User: The target is a bacterial HEPN domain-containing protein, and the binder is a 64-residue minibinder.

Target: MNRHERLKISQDYVNEAKELISFGVETHYIMNALYYSMFNAVLAVLDIDDFSGYTHDKIFEVFDEKLVKKKKFPEELFDSLKFARTFRHKCDDDSSCELVPEPTLDEVQSLYPKVIDFLSVSVQLSQ

Starting binder: MTVEELEEKIEEVRERIKDSIRRIREAGKNAEEELEVLSELLKQLRKLRDEYYRKKMGEDGEAN

A model of the two together, with the target as the first chain:
Amino acid sequence: MNRHERLKISQDYVNEAKELISFGVETHYIMNALYYSMFNAVLAVLDIDDFSGYTHDKIFEVFDEKLVKKKKFPEELFDSLKFARTFRHKCDDDSSCELVPEPTLDEVQSLYPKVIDFLSVSVQLSQ
Amino acid sequence: MTVEELEEKIEEVRERIKDSIRRIREAGKNAEEELEVLSELLKQLRKLRDEYYRKKMGEDGEAN
Repeated sequence: MNRHERLKISQDYVNEAKELISFGVETHYIMNALYYSMFNAVLAVLDIDDFSGYTHDKIFEVFDEKLVKKKKFPEELFDSLKFARTFRHKCDDDSSCELVPEPTLDEVQSLYPKVIDFLSVSVQLSQ
Repeated sequence: MTVEELEEKIEEVRERIKDSIRRIREAGKNAEEELEVLSELLKQLRKLRDEYYRKKMGEDGEAN
């Protein structure tokens, strides 16, 4: 999957999040869409076609070193990605998951415009 | 499920979510059954999408 396809998926997921916010579903589902929107934007900026065998931590470490620490990507937006990650479920079954806090409506609503900005900067860097 | 099957299933469930939202908007105030359908579809999407990104990464140490 090339970087332009990744940006398309990122846009699709932020559009999903917007619709879910508007409808008022459980915030956990909104955060899931917002997180993976930013994750795909990171893959696009890094031009990663195949992320097989990488961890989320490794991808974000590379992104931080190549972009954020070099001031090519805003640290505040990268903080938004790290914040969204804290709500990610790491198991297949809600009853067997580690306790994951549910984001508040204010948190997802505040995050949404930052994800829009995240994608905008990612598009500029992926030209 | 394979990564390719997960990808296809994710998009199928996303389309069903859009259809479910449309039906709820058309049904108005008394959409309790449709809201339950939407809730189950959202739960399914989250699990499939999390599994896709975990399986694509090769079942790393983040899969706890």

Where is the site?

Expert: The binder's two helices lie across a largely helical surface, including the target's acidic Glu16 and Glu19 and aromatic Phe23, Tyr29, Tyr36 and Phe39. All structures and outcomes here are computed predictions, not measurements. Each step is compared with the template, the best design so far.

User: What does p.Arg46Ile do?

Expert: Arg46, on binder helix 2, rests against target Tyr29, Asn32 and His89, hydrogen bonding to the histidine. The edit scores far above the start and becomes the template. Ile46 still meets Tyr29 and Asn32, and binder Tyr53 gains a hydrogen bond to target Tyr13. A compact hydrophobe probably suits this patch better than a long, charged chain.

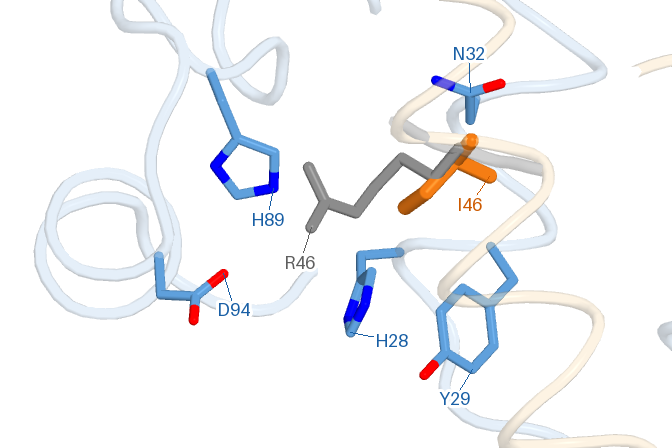
The p.Arg46Ile edit, old side chain gray and new orange, with target Tyr29, Asn32 and His89 in blue. Dashes in these pictures mark polar contacts in a single prediction; a bond that most other predictions lack is treated as absent in the text.

User: And p.Leu45Asn/p.Tyr53Phe/p.Lys56Tyr?

Expert: On helix 2, Leu45 grazes target Glu16 and Lys56 touches target Phe51. Tyr53 lies against target Tyr36, Phe39 and Phe51, hydrogen bonding to Tyr13 and Asn40. This scores far below the template and is dropped. Phe53 keeps aromatic contacts but lacks the bonding hydroxyl, while Tyr56 makes a backbone hydrogen bond with target Gly53. The binder shifts, and its Arg49 loses polar links to target Glu16 and Asn32. Those losses may matter, but no single edit can be blamed.

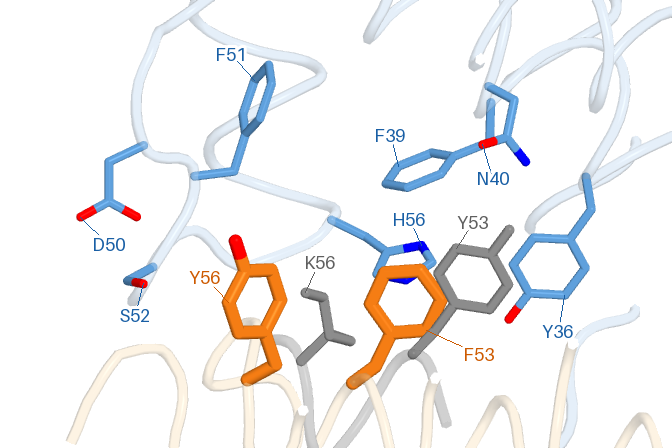
The p.Tyr53Phe/p.Lys56Tyr edits with target Tyr36, Phe39, Asn40 and Phe51.

User: What about p.Arg49Leu?

Expert: Arg49, on helix 2, contacts target Tyr13 and Tyr36, pairs with Glu16 and hydrogen bonds to Asn32. Leucine scores above the template and is kept. It touches only Tyr36, and the binder resettles, its Arg14 forming a salt bridge with target Asp12. Perhaps arginine's polar bonds do not repay the cost of burying its charge.

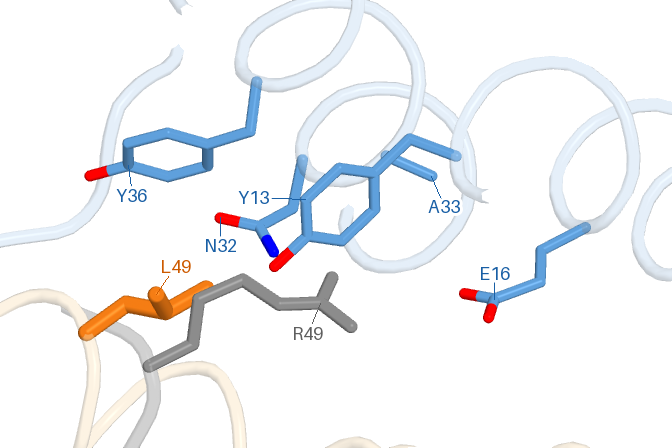
The p.Arg49Leu edit with target Tyr13, Glu16, Asn32 and Tyr36.

User: How does p.Leu45Gln/p.Lys47Arg fare?

Expert: Both sit on helix 2, Leu45 brushing target Tyr13 and Lys47 brushing target Cys91. Scoring above the template, the pair carries forward. Gln45 hydrogen bonds to target Glu16, which binder Ile17 now also touches, while Arg47 finds no lasting partner. An amide donating to the acid is a plausible reason, though neither edit is tested alone.

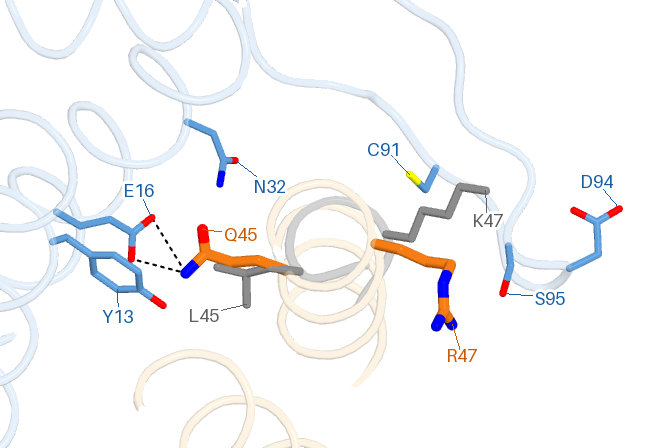
The p.Leu45Gln/p.Lys47Arg edits with target Tyr13, Glu16 and Cys91.

User: And p.Lys43Asn/p.Asp50Asn/p.Met57Tyr?

Expert: Along helix 2, Lys43 leans on target Tyr29, Asp50 skims target Lys90, and Met57 nestles among target Phe39, Phe51, Tyr54, Thr55, His56 and Ile59. The result is about level, so the template stays. Asn43 hydrogen bonds to Tyr29 and Asn50 to the backbone of target His89. Tyr57 packs less widely but bonds to Thr55 through its backbone. Gains and losses may cancel.

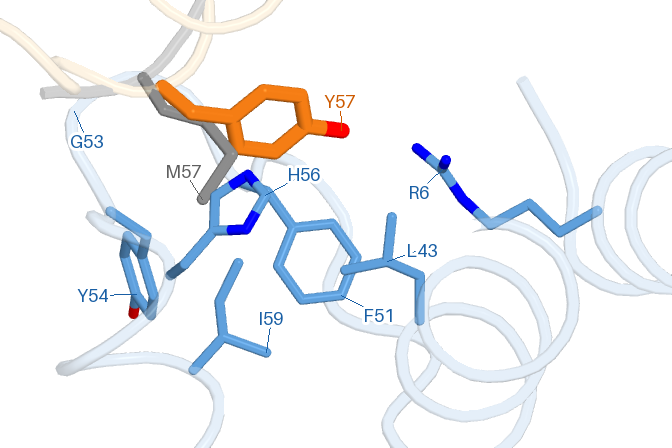
The p.Met57Tyr edit with target Phe51, Tyr54, His56 and Ile59.

User: What does p.Ala63Leu change?

Expert: Ala63, in the binder's tail, has no stable target contact. The variant scores about the same as the template and is left behind. Leucine finds no partner either, so its extra bulk presumably goes unused.

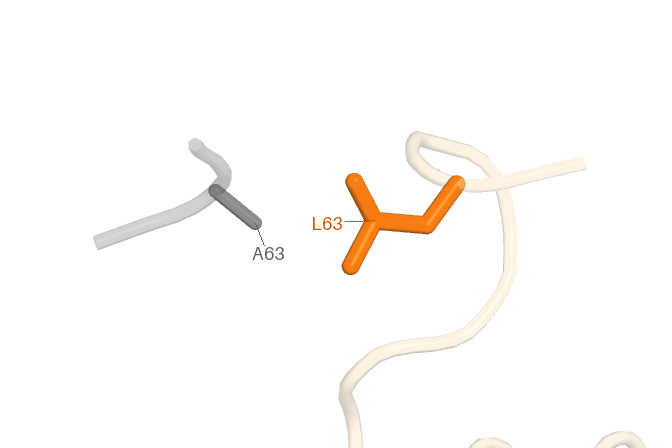
The p.Ala63Leu edit, with the old binder overlaid on the new pose and no target residue near enough to draw.

User: And p.Glu59Asp?

Expert: Glu59, also in the tail, just reaches target Thr55. This roughly ties with the template, which stands. Asp59 keeps the charge and only grazes target His56 and Arg88, apparently trading one marginal arrangement for another.

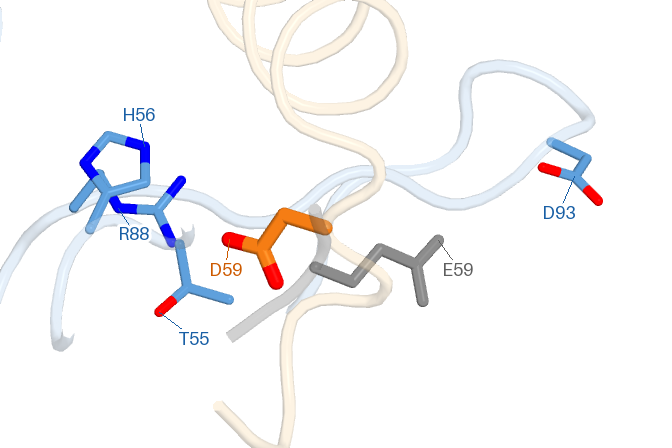
The p.Glu59Asp edit with target Thr55, His56 and Arg88.

User: What about p.Lys43Asn alone?

Expert: Binder Lys43 lies against target Tyr29. The edit scores on a par with the template and is not kept. Asn43 preserves that contact and adds a hydrogen bond, which may merely replace one with water.

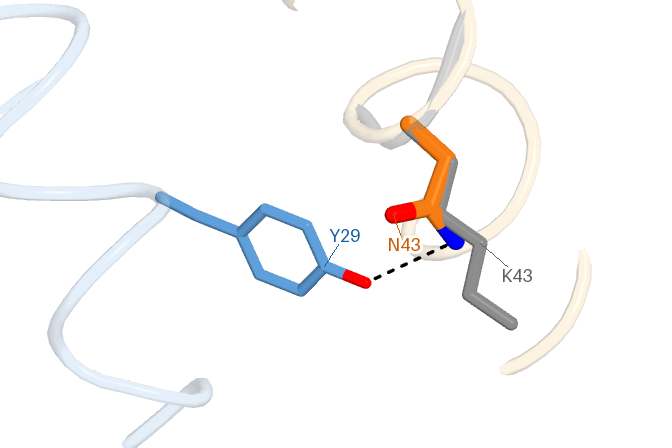
The p.Lys43Asn edit with target Tyr29.

User: And p.Arg54Val?

Expert: Arg54, on helix 2, forms a salt bridge with target Asp93. Valine scores neither clearly above nor below, leaving the template unchanged. It has no persistent target contact, which suggests the bridge contributes little.

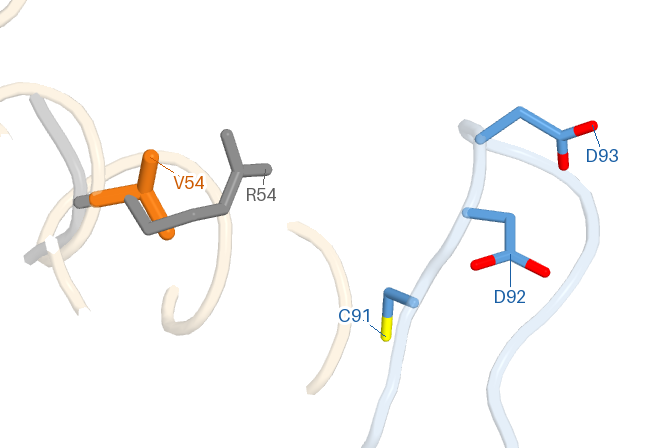
The p.Arg54Val edit with target Cys91, Asp92 and Asp93.

User: How about p.Ser39Lys/p.Asp50Leu/p.Tyr53Asp?

Expert: On helix 2, Ser39 and Asp50 lightly touch target Tyr29 and Lys90 respectively, while Tyr53 rests on target Tyr36 and Phe39. The combination scores above the template and replaces it. Lys39 forms a salt bridge with target Glu26, Leu50 settles against target His89 and Cys97, and Asp53 hydrogen bonds to target Tyr36 and His56. Binder Arg47 and Lys56 also gain hydrogen bonds, to the target's Ser95 backbone and Ser52. Charge pairing, nonpolar packing and polar bonds could all help, and their shares cannot be separated.

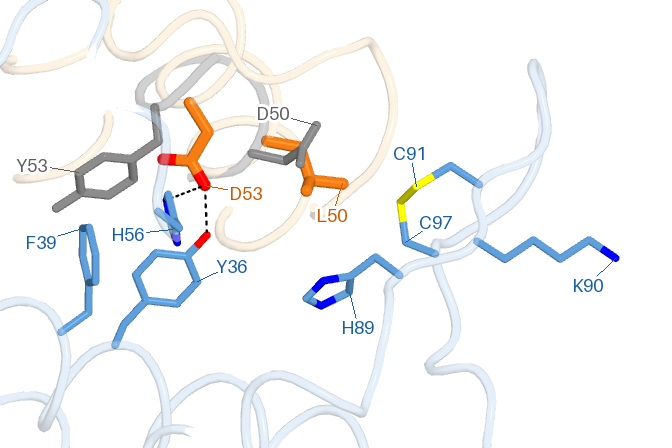
The p.Asp50Leu/p.Tyr53Asp edits with target Tyr36, His56, His89 and Cys97.

User: What does p.Met57Trp do?

Expert: Binder Met57 sits among target Phe39, Phe51, Tyr54 and His56, with a backbone hydrogen bond to Thr55. Tryptophan scores about even and is not adopted. It keeps that bond and reaches target Leu43 and Ile59, but binder Lys56 loses its packing against target Phe51 and Ser52. The pocket seems to accept a larger ring without rewarding it.

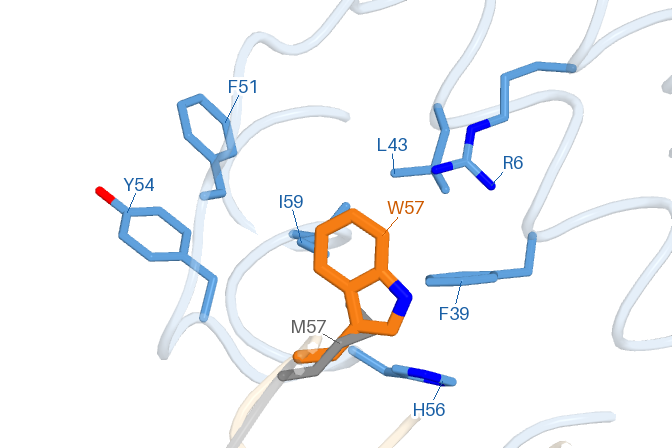
The p.Met57Trp edit with target Phe39, Leu43, Phe51 and Ile59.

User: And p.Ile46Thr/p.Leu49Met/p.Met57Glu?

Expert: Binder Ile46 contacts target Tyr29, Asn32, His89 and Cys97, Leu49 meets target Tyr36, and Met57 fills its aromatic pocket. These edits score far below the template and are discarded. Thr46 hardly reaches its patch, Met49 still meets Tyr36, and Glu57 touches only target Thr55. The binder moves, losing the bridge to target Glu26. Making two hydrophobic anchors polar is a likely cause, although neither change is isolated.

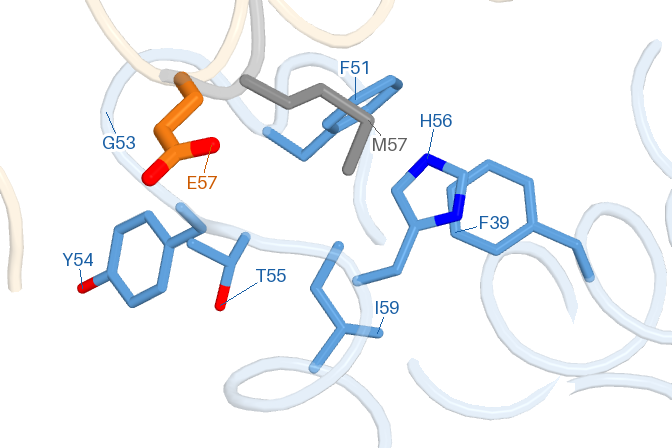
The p.Met57Glu edit with target Phe39, Phe51, Thr55 and His56.

User: What about p.Ile17Asn/p.Arg25Asp/p.Lys43Tyr?

Expert: On helix 1, Ile17 touches target Glu16, while Arg25 pairs with target Glu19, hydrogen bonds to Ser22 and lies on Phe23. Binder Lys43 contacts target Tyr29. The template stays, as this scores far below it. The binder cannot be placed reliably, so its new contacts are unknown. Asp25 might repel Glu19, but the other edits could also be responsible.

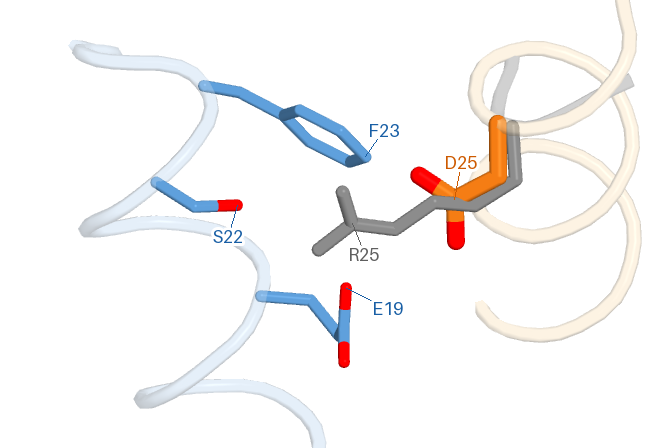
The p.Arg25Asp edit with target Glu19, Ser22 and Phe23.

User: And p.Leu42Phe?

Expert: Leu42, on helix 2, fits against target Leu20 and Tyr29. Phenylalanine scores below the template, so leucine remains. The ring has the same partners, but binder Gln45 loses its hydrogen bond to target Glu16. The added bulk may disturb the neighbouring fit.

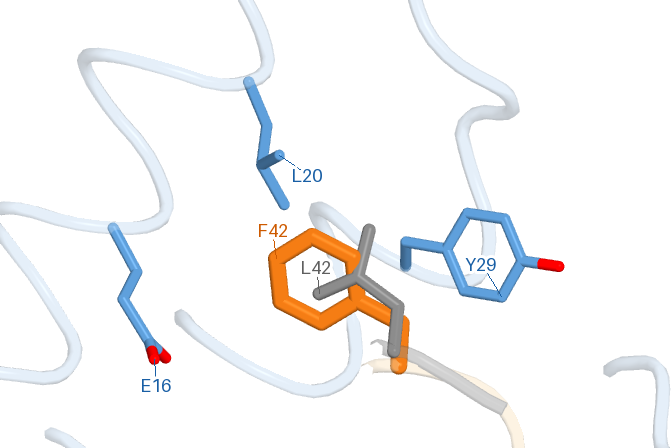
The p.Leu42Phe edit with target Glu16, Leu20 and Tyr29.

User: How does p.Ile17Val/p.Ser20Ala/p.Glu59Asp fare?

Expert: On helix 1, Ile17 meets target Glu16 and Ser20 has no regular partner. Binder Glu59 now contacts target Thr55 and His56, bonds to the latter's backbone and pairs with target Arg85. The set scores roughly level and is not carried forward. Val17 and Asp59 reproduce those contacts and Ala20 stays unengaged, as might be expected of conservative changes.

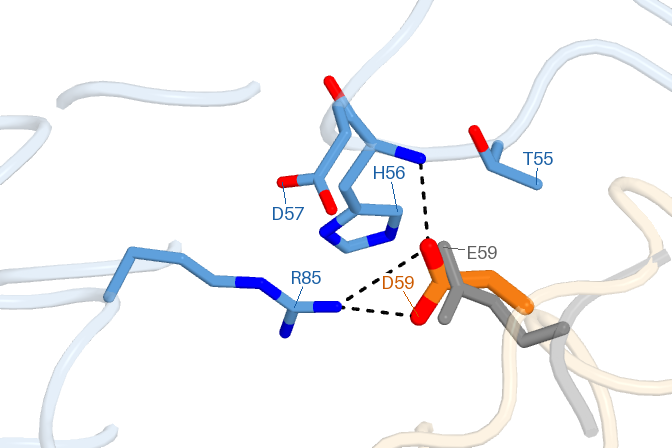
The p.Glu59Asp edit with target Thr55, His56 and Arg85.

User: And p.Leu50Val?

Expert: Binder Leu50 rests against target His89 and Cys97. Valine scores much like the template, which is retained. It keeps His89 and exchanges Cys97 for target Cys91, so either aliphatic side chain seems adequate.

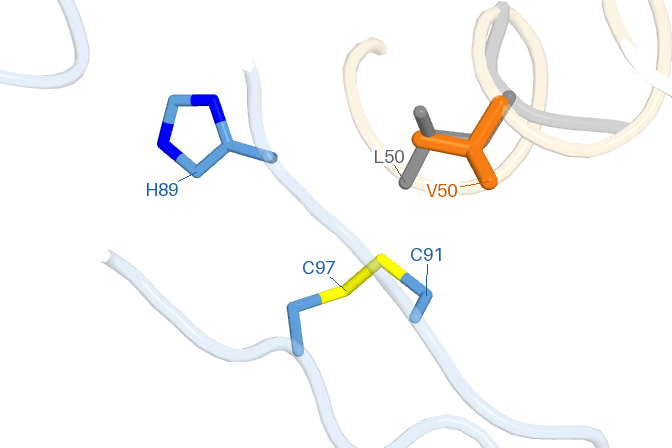
The p.Leu50Val edit with target His89, Cys91 and Cys97.

User: Which design is best overall?

Expert: The template carrying p.Ser39Lys/p.Leu45Gln/p.Arg46Ile/p.Lys47Arg/p.Arg49Leu/p.Asp50Leu/p.Tyr53Asp. It scores far above the start, with a confidently predicted interface.

Final binder: MTVEELEEKIEEVRERIKDSIRRIREAGKNAEEELEVLKELLKQQIRLLLEYDRKKMGEDGEAN

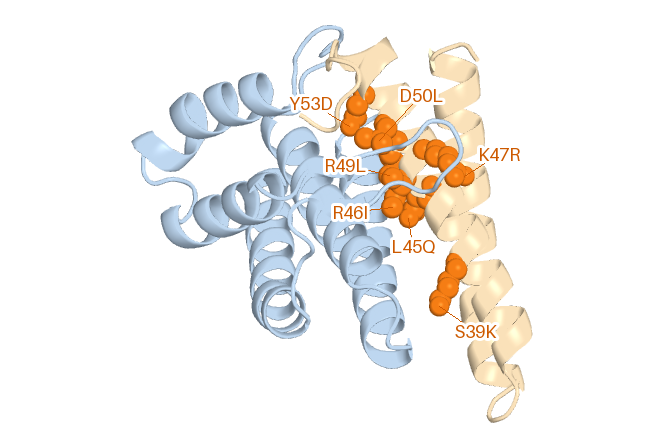
The final complex, target pale blue and binder pale orange, with side chains that differ from the start as orange spheres.

User: What does this target want from a binder?

Expert: The predictions favor aliphatic side chains along binder helix 2. Single edits support Ile46 and Leu49 over arginine, against target Tyr29 and Tyr36, and Leu42 over phenylalanine. Binder position 50 accepts leucine or valine, and position 57 methionine or tryptophan.

They also favor matched polar partners around that core, though this evidence comes from combined edits: binder Gln45 with target Glu16, Lys39 with target Glu26, and Asp53 with target Tyr36 and His56. On helix 1, Arg14 and Arg25 pair with target Asp12 and Glu19, while the unedited Ile21 and Ile24 cover target Phe23.

The predictions argue against extra bulk at binder position 42 and, less certainly, against polar residues at 46 and 57, an acid at 25, or phenylalanine at 53. The single edits at 43, 54, 59 and 63 make little predicted difference.